The surface this nanobody covers is a largely hydrophobic loop with acidic residues at its rim, together with parts of the neighbouring helices. It belongs to a bacterial addiction module antidote protein of the HigA family. Nothing here comes from measurement: every structure and every effect is predicted.

Target sequence: MAMHNPPHPGEFIQATYMDPFDLNFRYLARQLDVAASTLNRVLKTQSGVSPEMALRLSKALGRSPESWLSM

Starting nanobody: QVQLQESGGGSVQAGGSLTLSCAASGYTDGIKAMGWFRQAPGKENEGVAAIKWRSGATTYADSVKGRFTISRDNAKDTVYLRMNSLKPEDTAIYYCASSVYDPDDGGVGLYWGQGTQVTVSS

Computed backbone of the complex, before any changes:
């Protein structure tokens, strides 16, 4: 039986947006209007996605806020 | 500001092929990569393919590997998505995306087209 861990939103952001499109960390933090340390914690899987961050991610990268929260 | 114009969408039978194009205009000197996302009815937007502008390095979603091919024409600032062996689950609005150097913060920003519909019937 396979064990399933949902992908962390930081890993998803890196694989889907940052790596393929050469997006940098500072642009994303500015677009999200969050402190660099806050974004860094999400990207390094040290923090989950809050409802406020989910709204900001939805506006910047698309997908529903619910999708971001459920990761 | 870069402007992105998609074209080539339409209806096709399962097993068929389509080629999408996306032409960039305006502030194109800073383009770092271009690619495609899609949103199927009732589903979330997902990445499909991307190509890095200088190197030509490509990335594909697992669901399209072997069927879709992304390519670029740097002289025309245009990216292409050749879609073969189309399946009904490929039905979606396809959005062009481009990453472009943003001089405001010395970083690379992401810009979007308006989308083009692809419908694959069984």
């Amino acid at each position: 039986m396979a064990m399933h861990n949902p992908p962390h939103p930081g890993e998803f952001i890196q694989a889907t947006y940052m790596d393929p499109f050469d997006l940098n960390f500072r642009y994303l933090a500015r677009q999200l209007d969050v402190a660099a340390s806050t974004l860094n914690r999400v990207l390094k899987t040290q923090s989950g996605v809050s409802p406020e961050m989910a709204l900001r991610l939805s506006k910047a990268l698309g997908r529903s806020p619910e999708s971001w929260l459920s990761m | 500001q870069v402007q992105l114009q998609e074209s080539g969408g339409g209806s096709v039978q399962a097993g068929g092929s389509l080629t999408l194009s996306c032409a960039a205009s305006g502030y194109t000197d800073g383009i770092k990569a271009m690619g495609w996302f899609r949103q199927a009815p009732g589903k979330e937007n997902e990445g499909v393919a991307a190509i890095k502008w200088r190197s030509g390095a490509t990335t594909y979603a697992d669901s399209v590997k072997g069927r879709f091919t992304i390519s670029r024409d740097n002289a025309k600032d245009t990216v292409y998505l050749r879609m073969n062996s189309l399946k009904p689950e490929d039905t979606a609005i396809y959005y062009c995306a481009s990453s472009v150097y943003d001089p405001d913060d010395g970083g690379v920003g992401l810009y979007w087209g308006q989308g083009t519909q692809v419908t694959v019937s069984s």

Numbering runs sequentially along each chain and follows no antibody scheme. At the start, target Phe21 is surrounded by binder Ala33, Phe37, Ala50, Ala97, Ser99 and Leu110. Binder Lys52 and Asp105 form salt bridges with target Asp22 and Arg30, respectively, while framework Glu44 and Asn45 meet the target around Arg63 and Ser64. Each trial makes replacements in the best binder so far, the incumbent, and is compared with it.

Trial 1 puts alanine in place of Gly35 in CDR1, and the predicted binding call is a loss. Glycine only grazes target Phe21, whereas alanine rests against it. However, binder Ala50 loses Phe21 and binder Thr59 loses target Pro20, despite a new backbone hydrogen bond from binder Gly106 to target Arg30. Even a methyl group may crowd the space around the ring. Glycine stays.

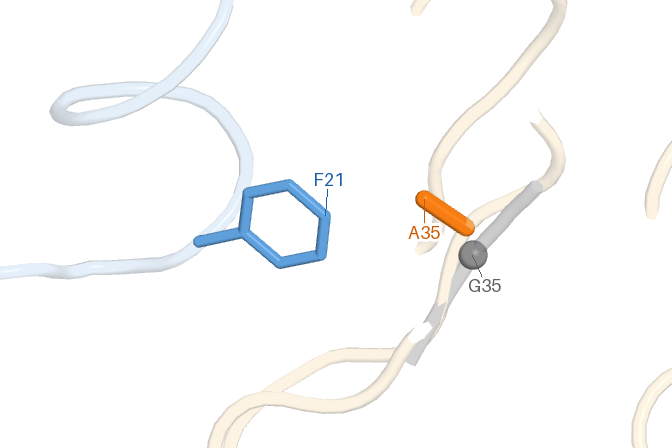
Alanine in place of Gly35 beside target Phe21, with the old residue gray, the new one orange and the target blue. These views use one predicted model apiece and draw its polar contacts as dashes; the text follows the consensus of the predictions, so the two can differ.

For serine in place of Val108 in CDR3, trial 2, predicted binding is higher. Valine lies against target Leu23, while serine sits against target Tyr27. Binder Tyr101 also reaches Tyr27, binder Trp112 meets target Tyr17, and binder Leu110 trades its Leu23 contact for a backbone hydrogen bond to target Gln31. A small polar residue may let the loop settle along this helix. This becomes the incumbent.

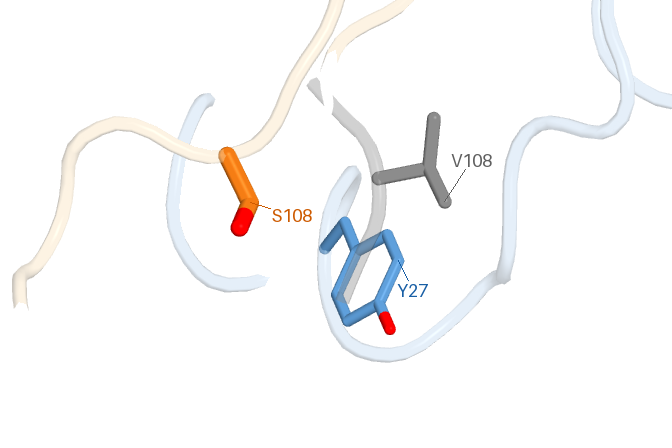
Serine in place of Val108 near target Tyr27, with the old binder overlaid on the new pose.

Trial 3 combines lysine in place of Gly35, threonine in place of Tyr101, lysine in place of Gly109 and proline in place of Leu110. With these, the target is predicted to be engaged far worse than by the incumbent. No reliable pose emerges. Previously, Tyr101 met target Tyr27, Leu110 met target Phe21, and both glycines skimmed the surface. Charges beside hydrophobic residues or a constrained backbone could be responsible, but the effects cannot be separated.

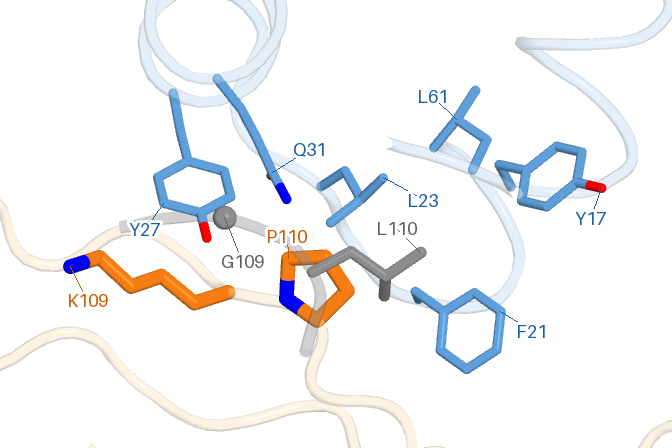
Proline in place of Leu110 and lysine in place of Gly109, with target residues including Phe21, Leu23, Tyr27 and Gln31.

In trial 4, the computed call for proline in place of Tyr101 is a loss. Proline keeps the contact with target Tyr27, but binder Ser108 loses it, and binder Trp112 lets go of target Tyr17 and Ala60. New contacts with target Asp22 and Leu23 apparently do not compensate. The cost seems to lie in how the rest of CDR3 sits, and the incumbent stands.

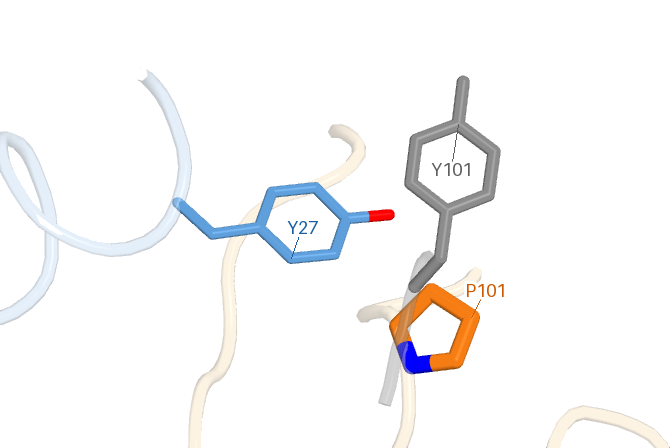
Proline in place of Tyr101 beside target Tyr27.

Trial 5 has tyrosine in place of Met34, isoleucine in place of Lys52 and tyrosine in place of Gly109. For this set, predicted binding is far lower, and the complex cannot be modelled with confidence. Isoleucine cannot reproduce the CDR2 lysine's salt bridge to target Asp22 or its hydrogen bond to the target Asp19 backbone. Both tyrosines also add bulk where contact was marginal, so any of the three could contribute.

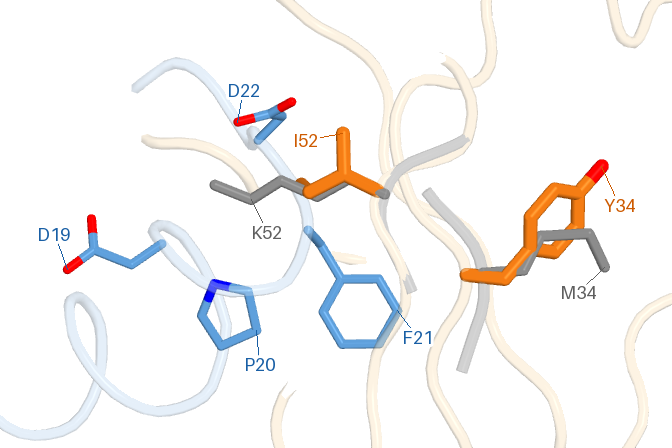
Isoleucine in place of Lys52 and tyrosine in place of Met34, overlaid on the earlier pose by target Asp19 through Asp22.

Trial 6 brings serine in place of Gly30, proline in place of Tyr101, proline in place of Asp105 and alanine in place of Gly109. With these, the modelled target is engaged better than by the incumbent. The pose shifts. Where glycine hardly made contact, Ala109 nestles against target Gln31 and Ala60 and forms a backbone-to-backbone hydrogen bond with the latter. The backbone of binder Asp102 and Pro103 gains bonds to the target helix carrying Tyr27 and Arg30.

Ser30 has no lasting contact, and the new prolines only brush the target, so they may act through loop shape. Pro101 was unfavourable alone, and here it is either helped or outweighed by its companions. All four replacements carry forward.

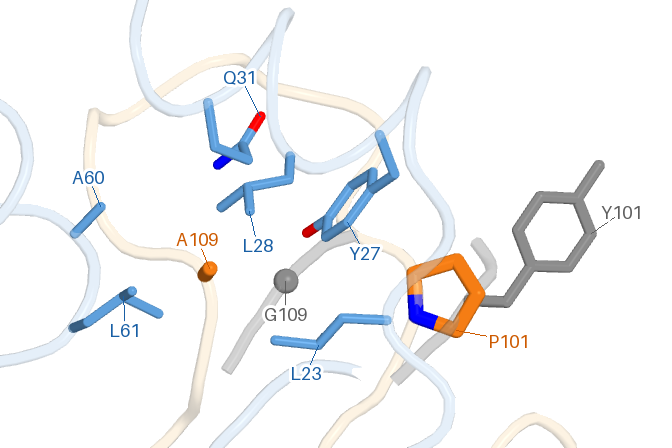
Alanine in place of Gly109 and proline in place of Tyr101 near target Tyr27, Gln31 and Ala60, with the old binder overlaid on the new pose.

Trial 7 uses phenylalanine in place of Ala50, isoleucine in place of Pro101, leucine in place of Asp102 and aspartate in place of Ser108. The predicted call is a large loss. Phe50 still touches target Pro20 and Phe21, but the pose moves. Asp108 bonds to the target Asn24 backbone, whereas Ser108 bonded to target Gln31, and the backbone bonds from binder positions 102, 103 and 109 disappear. The new contacts seem a poor exchange for that network.

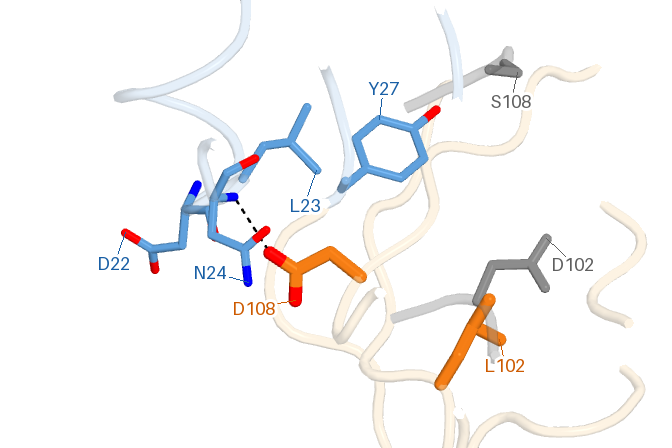
Aspartate in place of Ser108 and leucine in place of Asp102 near target Leu23, Asn24 and Tyr27, with the old binder overlaid on the new pose.

For trial 8, with tyrosine in place of Gly35, glutamate in place of Asp104 and phenylalanine in place of Gly106, expected binding is much lower. There is no dependable pose to inspect. The original residues made only glancing contact, Gly35 with target Phe21 and the others around target Gln31. Since alanine alone was unfavourable at 35, tyrosine there is a plausible but unproven cause.

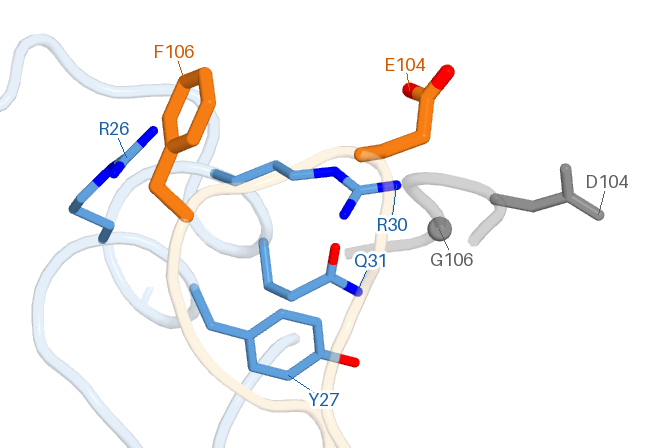
Phenylalanine in place of Gly106 and glutamate in place of Asp104, overlaid on the earlier pose by target Arg26, Tyr27, Arg30 and Gln31.

Trial 9 puts valine in place of Pro103, alanine in place of Asp104 and methionine in place of Gly106. With these, the target is predicted to be engaged better than by the incumbent. Asp104 only skirted target Arg30 and Gln31, but Ala104 leans on target Tyr27, as does binder Pro101. Backbone bonds from binder positions 102 and 103 give way to bonds from binder Pro105 to Gln31 and Ala109 to Tyr27. Val103 and Met106 have no steady partner. Nonpolar packing around the tyrosine ring may explain the gain, though no replacement is isolated. All three are kept.

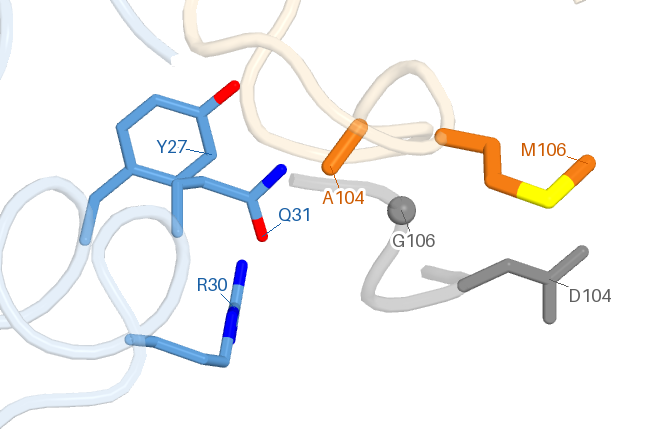
Alanine in place of Asp104 and methionine in place of Gly106 near target Tyr27, Arg30 and Gln31, with the old binder overlaid on the new pose.

Trial 10 has tyrosine in place of Pro105, glycine in place of Ser108 and aspartate in place of Leu110. The computed call is a heavy loss, with the binder's placement uncertain. In the incumbent, Pro105 and Ser108 bond to target Gln31, and Leu110 covers target Phe21 and Leu23. A carboxylate would probably suit that greasy patch badly, and the other two changes may loosen the loop.

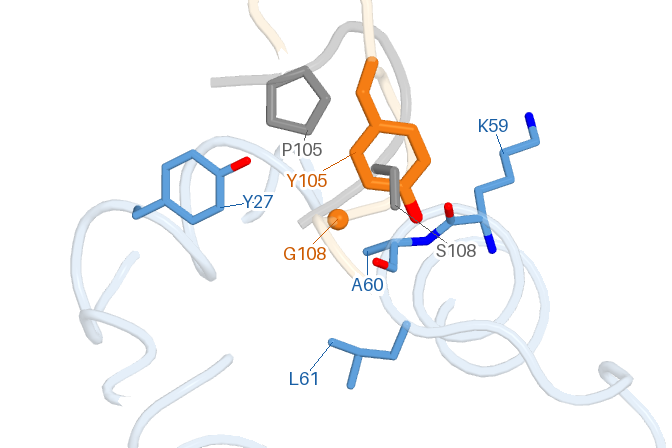
Tyrosine in place of Pro105 and glycine in place of Ser108, with target Tyr27, Lys59, Ala60 and Leu61.

For proline in place of Ala33 in CDR1, trial 11, predicted binding is lower. Proline keeps alanine's contact with target Phe21 and adds target Asp22, which also regains its salt bridge to binder Lys52. Yet binder Pro101 and Ala104 leave target Tyr27, and binder Ser108 loses its bond to target Ala60. The local gain appears to cost more in CDR3, so alanine stays.

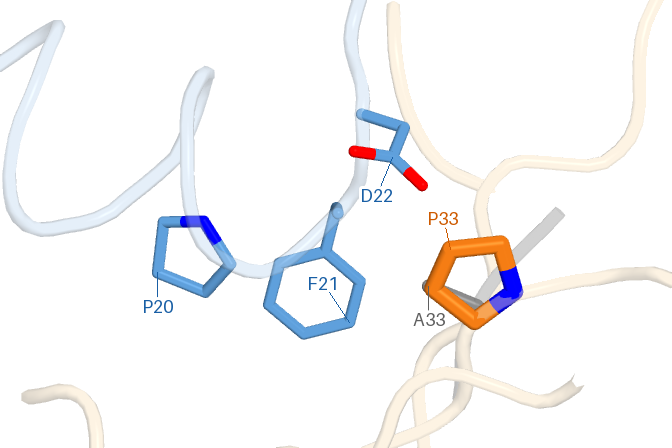
Proline in place of Ala33 beside target Pro20, Phe21 and Asp22.

With threonine in place of Pro101, trial 12, the modelled target is engaged worse than by the incumbent. Proline lay against target Tyr27, while threonine finds no stable contact. Binder Ala104 swaps its packing on that ring for a backbone hydrogen bond, and binder Ser108 again loses its bond to target Ala60. In this version of the loop, proline probably helps position its neighbours.

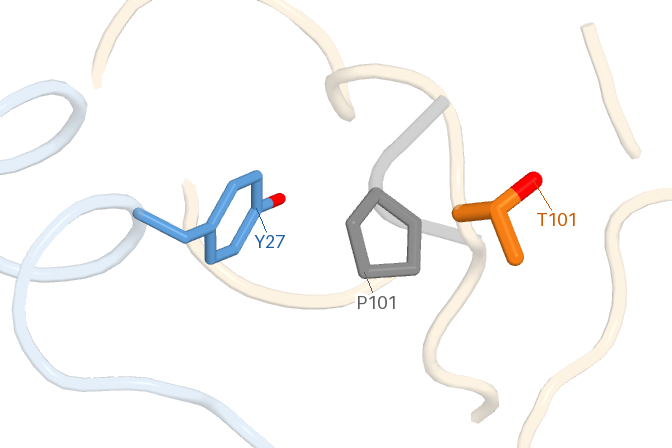
Threonine in place of Pro101 near target Tyr27.

In trial 13, the predicted call for tryptophan in place of Ala97 is a large loss. Alanine sits at the base of CDR3, directly against target Phe21, and the variant yields no trustworthy pose. The likely reason is that an indole fills the space the target's ring needs.

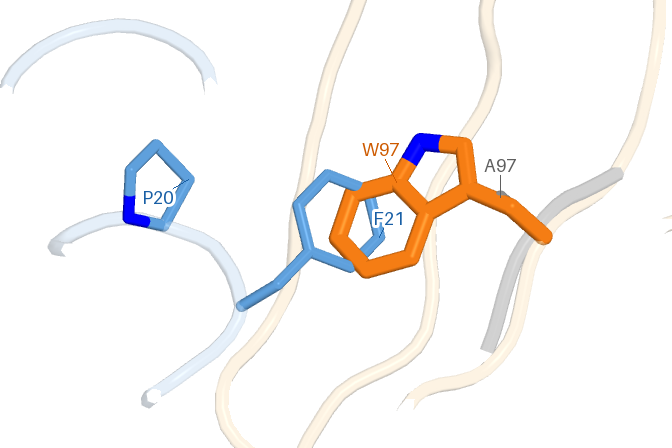
Tryptophan in place of Ala97, overlaid on the earlier pose by target Pro20 and Phe21.

For trial 14, with proline in place of Lys32, aspartate in place of Ser99 and valine in place of Pro105, computed binding is far lower. The pose is unresolved. Ser99 both touched target Phe21 and bonded to its backbone, Lys32 lay loosely by target Asp22, and Pro105 bonded to target Gln31. Removing a positive charge and adding a negative one near the acidic loop may be costly, although the backbone changes could matter too.

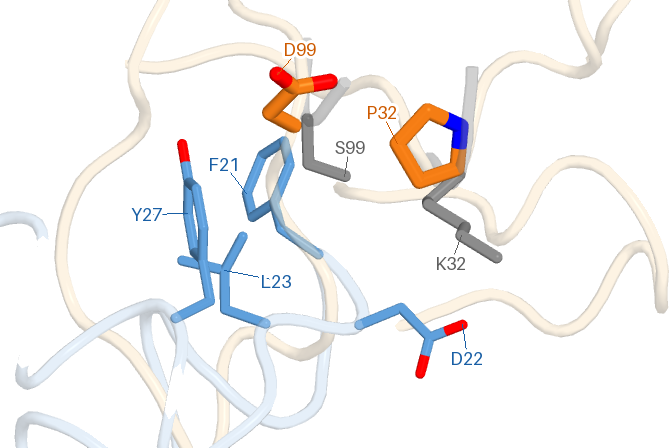
Aspartate in place of Ser99 and proline in place of Lys32, overlaid on the earlier pose by target Phe21, Asp22, Leu23 and Tyr27.

With threonine in place of Leu110, trial 15, the target is expected to be engaged far worse than by the incumbent. No convincing complex is found. Leucine spans target Phe21 and Leu23, and the shorter, more polar threonine presumably cannot cover them.

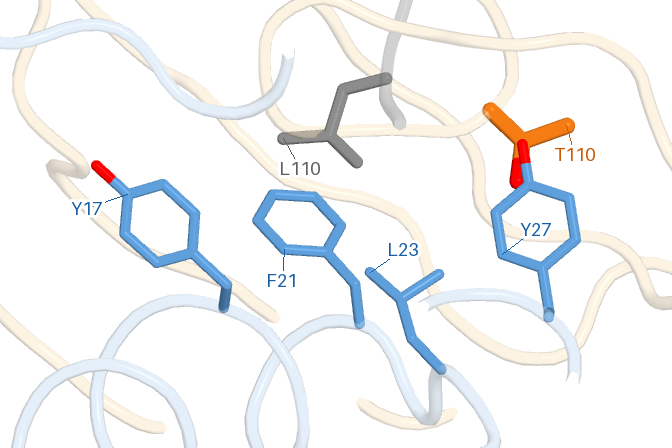
Threonine in place of Leu110, with target Tyr17, Phe21, Leu23 and Tyr27.

In trial 16, the predicted call for tryptophan in place of Ser108 is a large loss. Serine hydrogen-bonds to target Gln31 and the Ala60 backbone, whereas tryptophan simply rests on Gln31. Binder Ala109 switches its backbone bond from target Tyr27 to Gln31, while binder Ala104 loses its packing and Pro105 its bond. The bulky ring seems to disturb much of the loop, and serine stays.

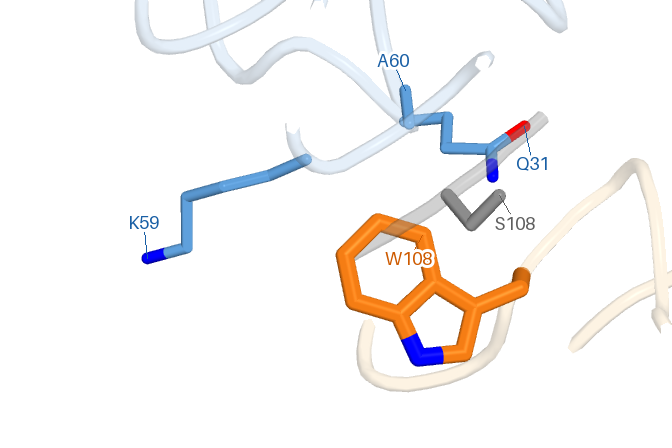
Tryptophan in place of Ser108 near target Gln31, Lys59 and Ala60, with the old binder overlaid on the new pose.

The best design overall is the one from trial 9, which also carries the replacements from trials 2 and 6. It is predicted to bind far better than the starting nanobody, and its interface is modelled with confidence.

Final nanobody: QVQLQESGGGSVQAGGSLTLSCAASGYTDSIKAMGWFRQAPGKENEGVAAIKWRSGATTYADSVKGRFTISRDNAKDTVYLRMNSLKPEDTAIYYCASSVPDVAPMGSALYWGQGTQVTVSS

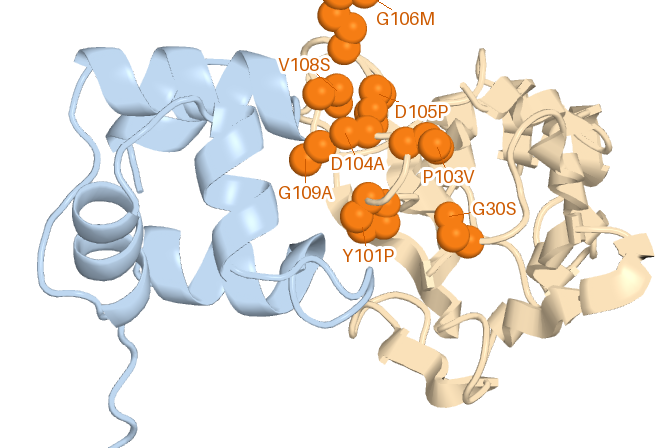
The final complex, with the target pale blue, the binder pale orange and side chains that differ from the start as orange spheres.

The predictions favor a binder that leaves room for target Phe21 and closes around it. That means small residues at binder positions 33, 35 and 97, and a hydrophobic leucine at 110 that also covers target Leu23. Binder Phe37, Ala50 and Ser99 complete the pocket, while Lys52, Glu44 and Asn45 supply hydrogen bonds outside it, though none of these six is tested alone.

Along target Tyr27, Gln31 and Ala60, the predictions favor a close-fitting CDR3 that bonds mostly through its backbone. Compact nonpolar Pro101 and Ala104 lie on the tyrosine, a small polar serine occupies 108, and Ala109 pairs with the target backbone. They argue against bulk at 35, 97 or 108, a polar residue at 110, and replacements that add a local contact while pulling CDR3 off target Tyr27.